# Nanobody variants against excinuclease ABC subunit B

The target was excinuclease ABC subunit B, represented by a sequence that may cover only one domain. Its binding site combined two loop segments with neighbouring helices, forming a hydrophobic surface bordered by charged residues.

Target sequence: METYEEKKNLILDMIAFSTEDGVLPKKDYDFLFVIANALDLEKGDFNNLFLLDLPKITAKTGFRRMQQFYRLAFLMHEGKILNTNESNTIHQISISMGINPDATKKVLKKIEKAPNTVITPEALQKIYKEFHD

Starting nanobody: EVQLVESGGGLVKPGGSLRLSCAASGFTFDKSVMAWFRQAPGKEREFVSAINSDGNTLYADSVKGRFTISRDNAKNSLYLQMNSLRAEDTAVYYCARSGFRIAVDEESLYDYWGQGTLVTVSS

Predicted complex (target, then binder):
Amino acid sequence: METYEEKKNLILDMIAFSTEDGVLPKKDYDFLFVIANALDLEKGDFNNLFLLDLPKITAKTGFRRMQQFYRLAFLMHEGKILNTNESNTIHQISISMGINPDATKKVLKKIEKAPNTVITPEALQKIYKEFHD
Amino acid sequence: EVQLVESGGGLVKPGGSLRLSCAASGFTFDKSVMAWFRQAPGKEREFVSAINSDGNTLYADSVKGRFTISRDNAKNSLYLQMNSLRAEDTAVYYCARSGFRIAVDEESLYDYWGQGTLVTVSS
């Protein structure tokens, strides 16, 4: 499969989530670039995503942010990035995304224990509600 | 050929006002994101303001409430109204254009630049 294309699609969704009325502040651009770097996207490919039509986002909820984080963590684990000294990076990203650190730990543990099993939306929502309600 | 020509710079006292203009040609102005950047002596170029094709605007924190970006698509012109000018606003001001649809405070997304116009704020 095209894991590089999956990385681009995640970043494109995050750009759409962060853009308001066709405007993206520097802090949000910088944050998205940090994520792109963590996924080994080249800067040229990252900048070219801004040429594309953005996916429509009907609701920008905290749970949707958790779903984006899960996709990120899964892609980093699939690339075996989480098996290095870069674990601090994924935790800093989760904090910047507004995710409770204990929820982050629980998601990462589930990925580690069952790397071939996708966490269902229902299971992910349960984790989200446990730490954000 | 894309051309961006700034004008309206000059010497002004602190607290004064100045209006910059940028005449654009060689591209579809009304579908472009336009921006102002500035560069003070000895400093890196910094973002001032941007406006997308729909008229939505983005401002650097340092100029919010004092500067107003606008565009006149019939005249292919970009403007920057600068009020309550301060010494730290002294810089060469550049008009810039992006082919992207999103107004972004990121210099690398702007592909065409004017020659700049000097604004000096001094007693």

All structures and effects on binding were computed predictions, not measurements. Residues are numbered sequentially along each chain. Each mutant was made from and compared with the reference, the best design up to that point, beginning with the starting nanobody.

## 1. R101L and I102L

The CDR3 substitutions R101L and I102L ranked worse. In the reference, Arg101 formed a salt bridge with target Asp53, while Ile102 lay against target Thr19, Gly22, Val23, Leu24, Phe50 and Leu54. The mutant could not be placed reliably, but losing the charge or changing the branching of a closely surrounded side chain could have been costly.

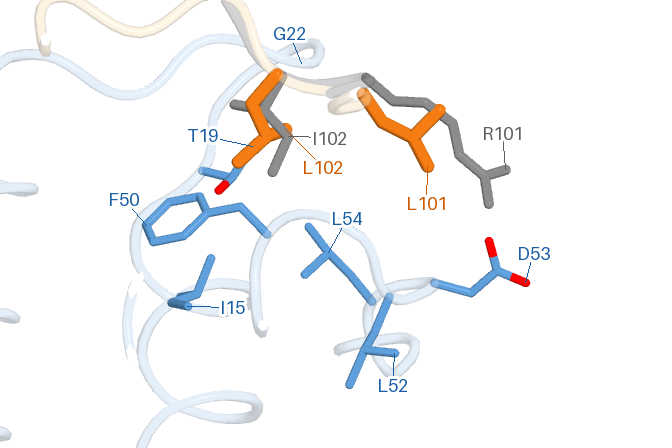
R101L and I102L near target Thr19, Phe50 and Asp53, with old side chains gray, new ones orange and target residues blue. Each close-up shows one of several predicted models, with close polar atoms joined by dashes; a bond that most other predictions lack is treated as absent in the text.

## 2. V104H and L109D

Together, V104H and L109D were predicted to be damaging. Both original CDR3 side chains touched the target's Tyr29 and Phe50. No dependable pose emerged, although a polar histidine and a charged aspartate would plausibly suit this aromatic patch poorly.

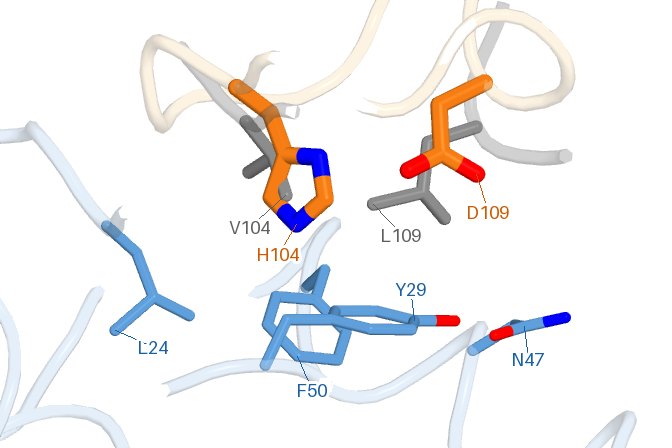
V104H and L109D beside target Leu24, Tyr29, Asn47 and Phe50.

## 3. N52F and S108L

With N52F and S108L, the modelled interaction became much weaker. Asn52 in CDR2 had hydrogen-bonded to the backbone of target Asp21, and Ser108 in CDR3 to target Asn47. Neither hydrophobic side chain could supply such a bond, a possible explanation, though the mutant's placement was uncertain.

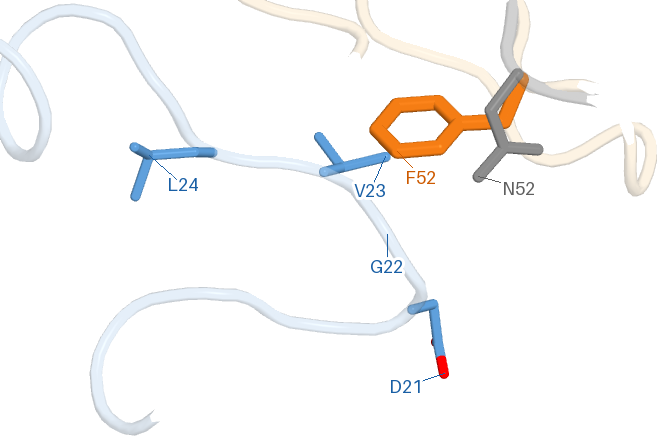
N52F, laid onto the earlier design's pose, near target Asp21, Gly22 and Val23.

## 4. I102L and A103N

The I102L and A103N mutant underperformed in silico. Next to the closely packed Ile102, the backbone of Ala103 had hydrogen-bonded to that of target Gly22 and Leu24. Reshaping these side chains may have disturbed the pairing, but there was no trustworthy pose to check.

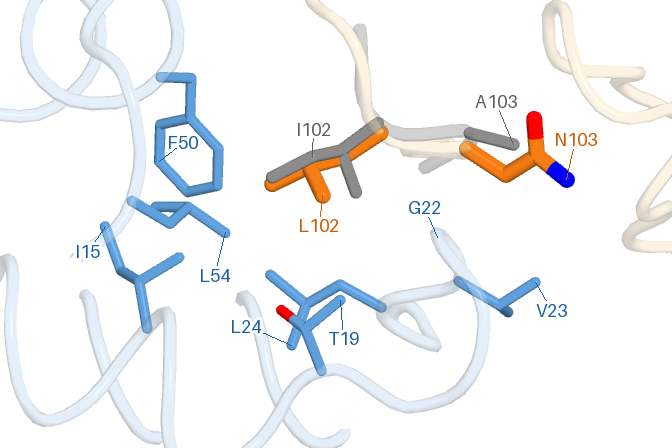
I102L and A103N with target Thr19, Gly22, Leu24 and Phe50.

## 5. I102Y and D105L

Combining I102Y with D105L was predicted to weaken binding, and left the binding geometry unresolved. Tyrosine may have been too large for the space Ile102 occupied between target Thr19, Phe50 and Leu54. Leucine also removed a CDR3 negative charge that had rested against target Lys26.

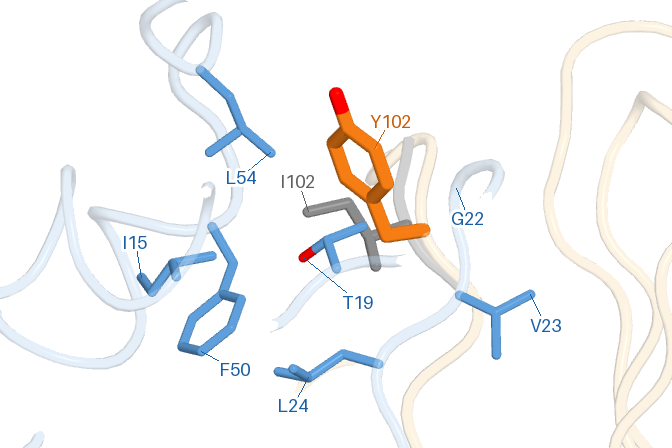
I102Y among target Thr19, Gly22, Phe50 and Leu54.

## 6. A103S and S108G

A103S with S108G ranked below the reference. Glycine removed the hydroxyl available to target Asn47 and probably loosened CDR3, while serine added polarity where the nanobody paired with the target's backbone. Without a reliable pose, both explanations remained tentative.

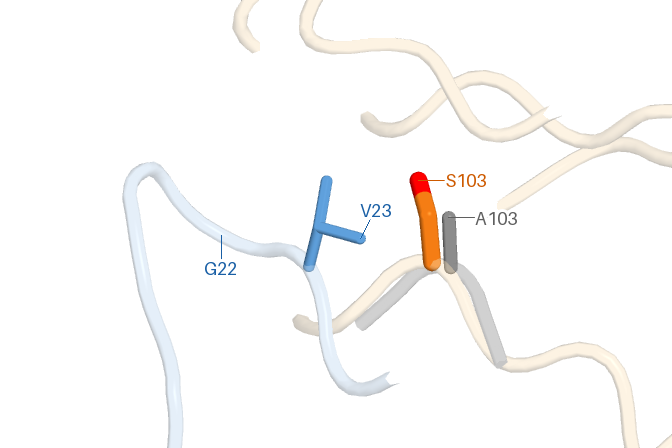
A103S next to target Gly22 and Val23.

## 7. R101Q and V104Y

The modelled interaction weakened with R101Q and V104Y. Neutral glutamine could not keep the salt bridge to target Asp53, and tyrosine may have crowded the spot where Val104 met target Leu24, Tyr29 and Phe50. The new contacts could not be assigned confidently.

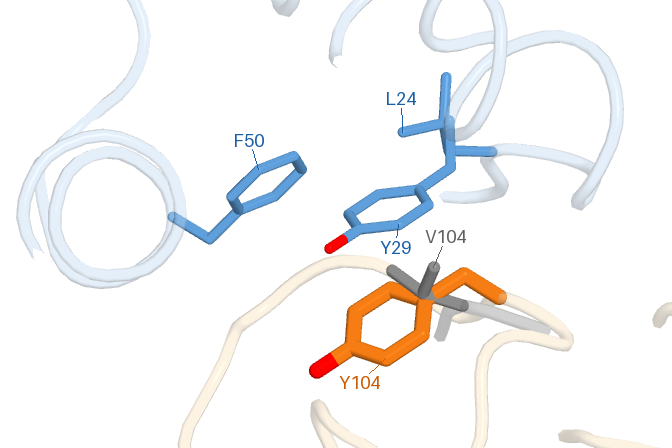
V104Y near target Leu24, Tyr29 and Phe50.

## 8. L58Y, R101K and E106G

The combination of L58Y, R101K and E106G underperformed in silico and gave no well-defined complex. Lysine retained a positive charge for target Asp53, but glycine removed Glu106's salt bridge to target Lys26 and its contact with target Tyr29. That loss may have mattered, as may the added bulk where Leu58 of CDR2 had touched target Val23.

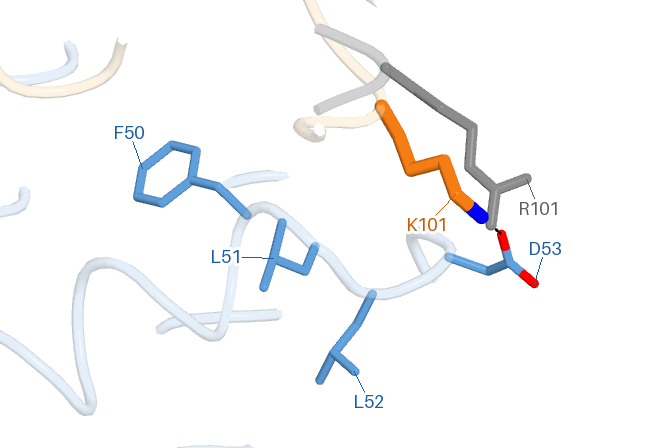
R101K with target Phe50, Leu51, Leu52 and Asp53.

## 9. A103R and V104L

A103R plus V104L was predicted to be damaging. The small original residues had sat close against the target, both contacting its Leu24. Larger ones might have pushed the paired backbones apart, although the pose was too uncertain to show this. The starting nanobody remained the reference.

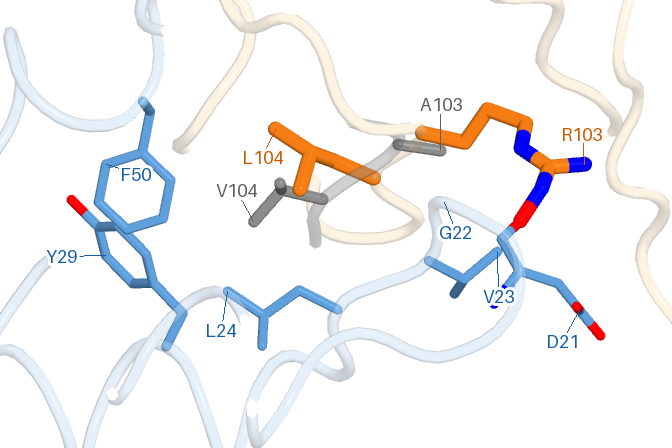
A103R and V104L beside target Gly22, Leu24, Tyr29 and Phe50.

## 10. N56H, F100I and S108T

The mutant carrying N56H, F100I and S108T ranked far better and became the reference. In CDR2, His56 kept the asparagine's packing against target Asp21 and its hydrogen bond to that residue's backbone. Thr108 likewise kept the bond to target Asn47. In CDR3, Ile100 touched target Phe50, whereas phenylalanine had also reached Leu51.

These similar contacts did not explain so large a gain. The beta-branched isoleucine and threonine may have steadied CDR3, but no substitution could be credited alone.

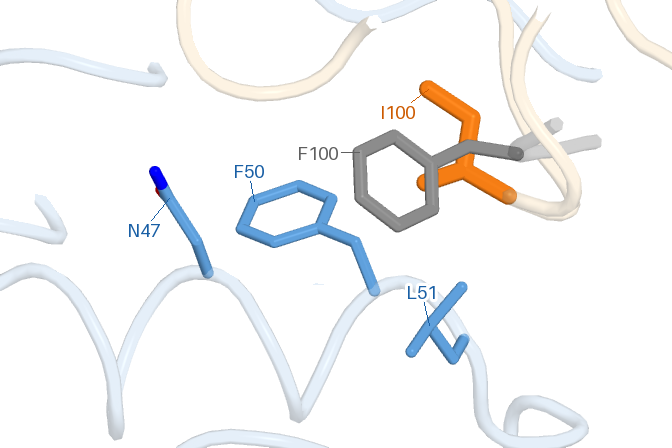
F100I near target Asn47, Phe50 and Leu51.

## 11. I100W and R101E

I100W and R101E were predicted to weaken binding greatly. Tryptophan added considerable bulk where Ile100 met target Phe50, and glutamate reversed the charge that had paired with target Asp53. Crowding and repulsion were plausible causes, though the mutant had no convincing placement.

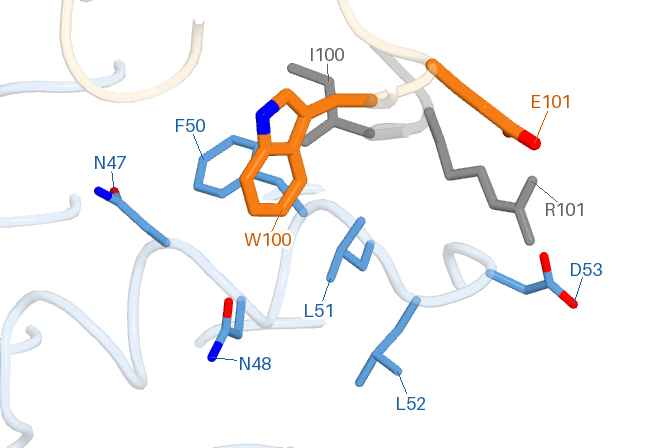
I100W and R101E with target Phe50, Leu51 and Asp53.

## 12. L58V and D105P

L58V and D105P were predicted to be advantageous, and both were carried forward. The shorter Val58 still touched target Val23. Pro105 kept the aspartate's contact with target Lys26 and added target Pro25. Nearby, packing against target Leu24 shifted from Ile102 to Val104. Proline may have helped by restraining CDR3 and offering a nonpolar ring, but its effect was not separated from that of Val58.

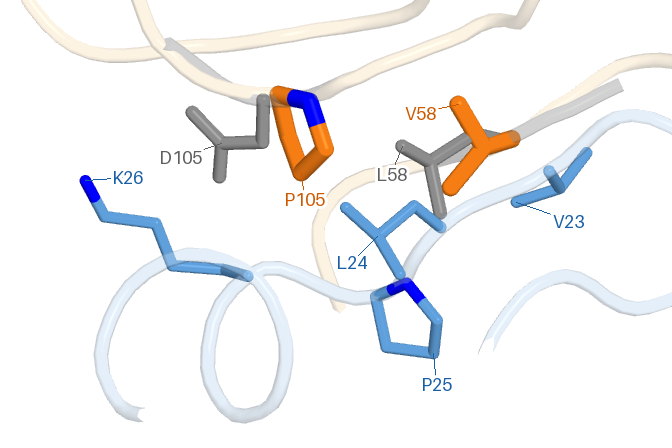
L58V and D105P along target Val23, Leu24, Pro25 and Lys26.

## 13. V33T and R101K

With V33T and R101K, the modelled interaction grew stronger, and this mutant became the reference. Arg101 had by this stage only grazed target Phe50, whereas Lys101 formed a salt bridge with target Asp53. Position 33 in CDR1 made no consistent target contact before or after. His56 gained packing against target Gly22, while Asn52 lost a hydrogen bond to that residue's backbone.

The salt bridge offered the simplest explanation, though Thr33 could have acted indirectly. R101K had also appeared in the lower-ranked mutant 8, suggesting that the accompanying substitutions or the background mattered.

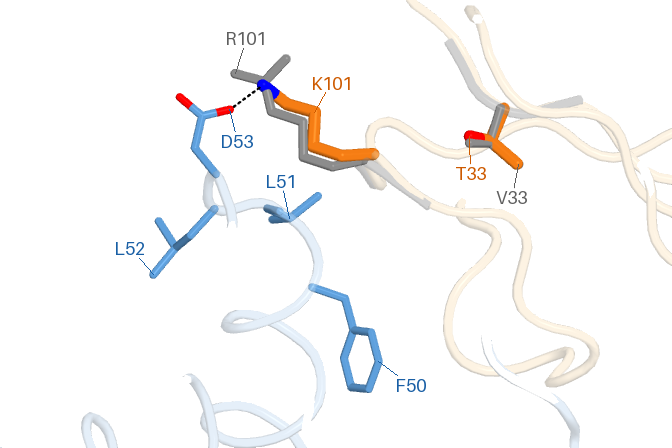
R101K and V33T, shown with target Phe50, Leu51, Leu52 and Asp53.

## 14. G99R and I100V

The CDR3 pair G99R and I100V ranked worse. Arg99 lay against target Leu51, which glycine had scarcely reached, and Val100 still met target Phe50, but His56 lost its contact with target Gly22. The smaller valine may have packed less well, or replacing the flexible glycine may have altered the loop.

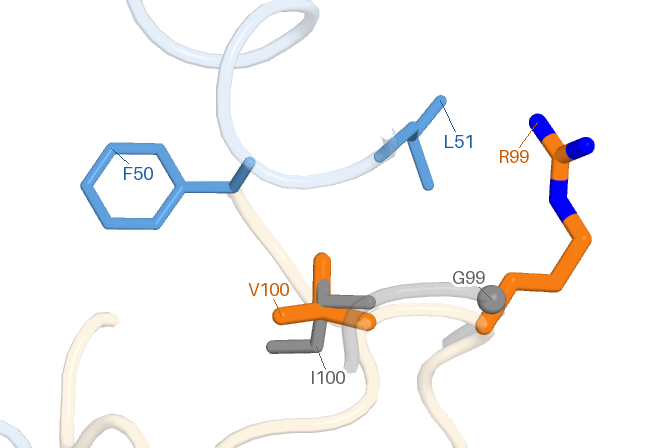
G99R and I100V beside target Phe50 and Leu51.

## 15. K101V and E106D

K101V with E106D underperformed by a wide margin in silico, and its pose was undetermined. Valine could not replace the salt bridge from Lys101 to target Asp53. Aspartate kept the charge of Glu106 but may have been too short to engage target Lys26 and Tyr29 equally well.

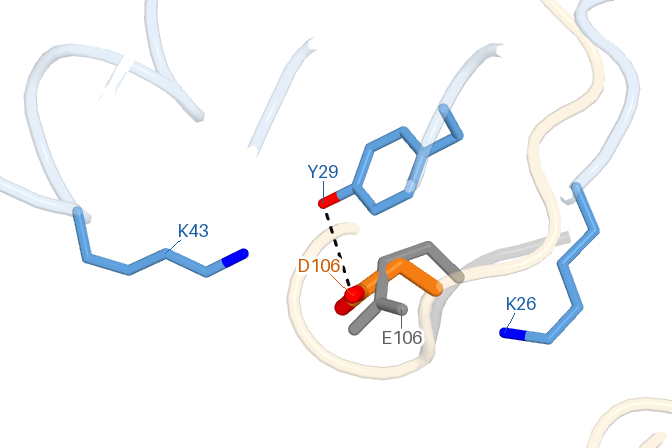
E106D near target Lys26, Tyr29 and Lys43.

## 16. H56K, A103Y and P105W

Together, H56K, A103Y and P105W were predicted to be highly damaging. Lys56 kept the hydrogen bond to the backbone of target Asp21 but lost histidine's packing. Tyr103 only brushed target Leu24, without alanine's backbone bonds to target Gly22 and Leu24. Trp105 spread along target Val23 to Lys26, and Thr108 lost contact with target Lys43. Tryptophan's broader coverage apparently could not offset these losses, of which the backbone pairing may have been the most serious.

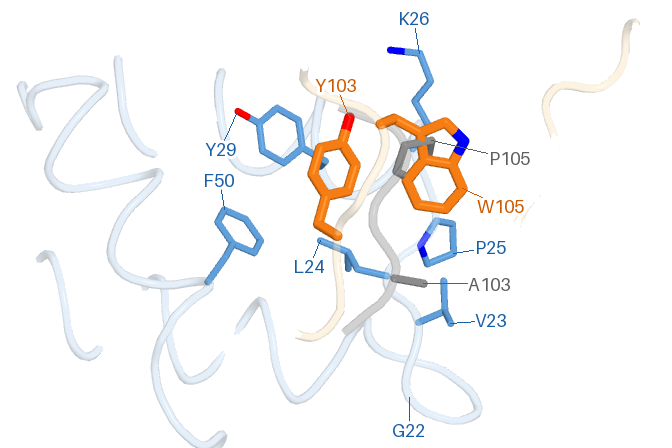
A103Y and P105W along target Gly22 to Lys26.

## 17. I100F and T108Q

The modelled interaction became far weaker with I100F and T108Q. Phe100 reached target Leu51 as well as Phe50. Gln108 hydrogen-bonded to target Lys43, replacing threonine's packing there and its bond to target Asn47. Ile102 gained target Val23 but lost Thr19 and Gly22, and His56 also lost target Gly22. The larger side chains may have shifted the nanobody on that loop, consistent with mutant 10, which changed the same positions.

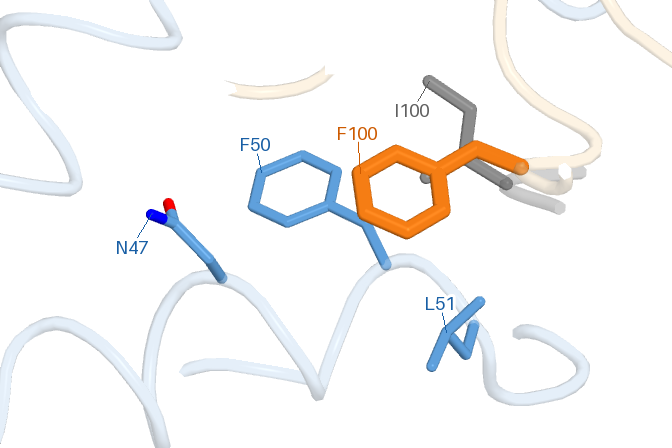
I100F with target Asn47, Phe50 and Leu51.

## The best design and what the predictions favored

Mutant 13 was the best overall. It carried V33T, N56H, L58V, F100I, R101K, D105P and S108T, ranked far better than the start, and had a confidently predicted interface.

Final nanobody: EVQLVESGGGLVKPGGSLRLSCAASGFTFDKSTMAWFRQAPGKEREFVSAINSDGHTVYADSVKGRFTISRDNAKNSLYLQMNSLRAEDTAVYYCARSGIKIAVPEETLYDYWGQGTLVTVSS

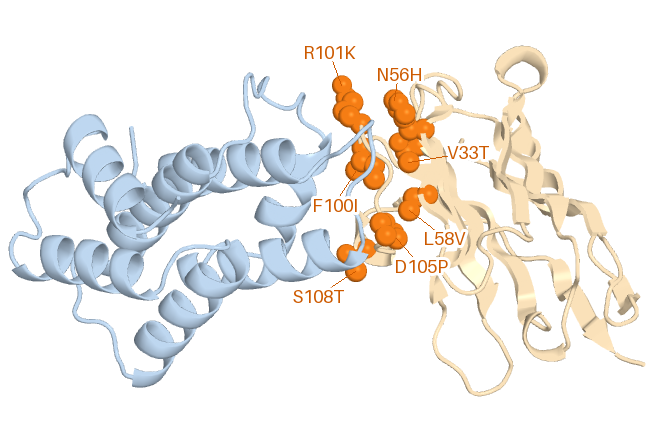
The final complex, with the target pale blue, the nanobody pale orange and side chains that differ from the start as orange spheres.

Because every mutant combined substitutions, preferences at single positions were inferences. CDR3 carried most of the interface. There the predictions favored aliphatic Ile100, Ile102, Val104 and Leu109 around target Phe50, a small Ala103 pairing with the backbone of target Gly22 and Leu24, and Pro105 against target Pro25 and Lys26.

Around this core, they favored a positive Lys101 for target Asp53, a negative Glu106 for target Lys26 despite nearby Asp30, and a compact, hydroxyl-bearing Thr108 for target Asn47. In CDR2, hydrogen-bonding His56 and nonpolar Val58 covered target Asp21 to Val23.

The predictions disfavored combinations that placed aromatics at nanobody position 100, replaced Ile102, enlarged residues 103 or 104, put a charge at 109, removed the positive charge at 101, shortened Glu106 or gave up the hydroxyl at 108.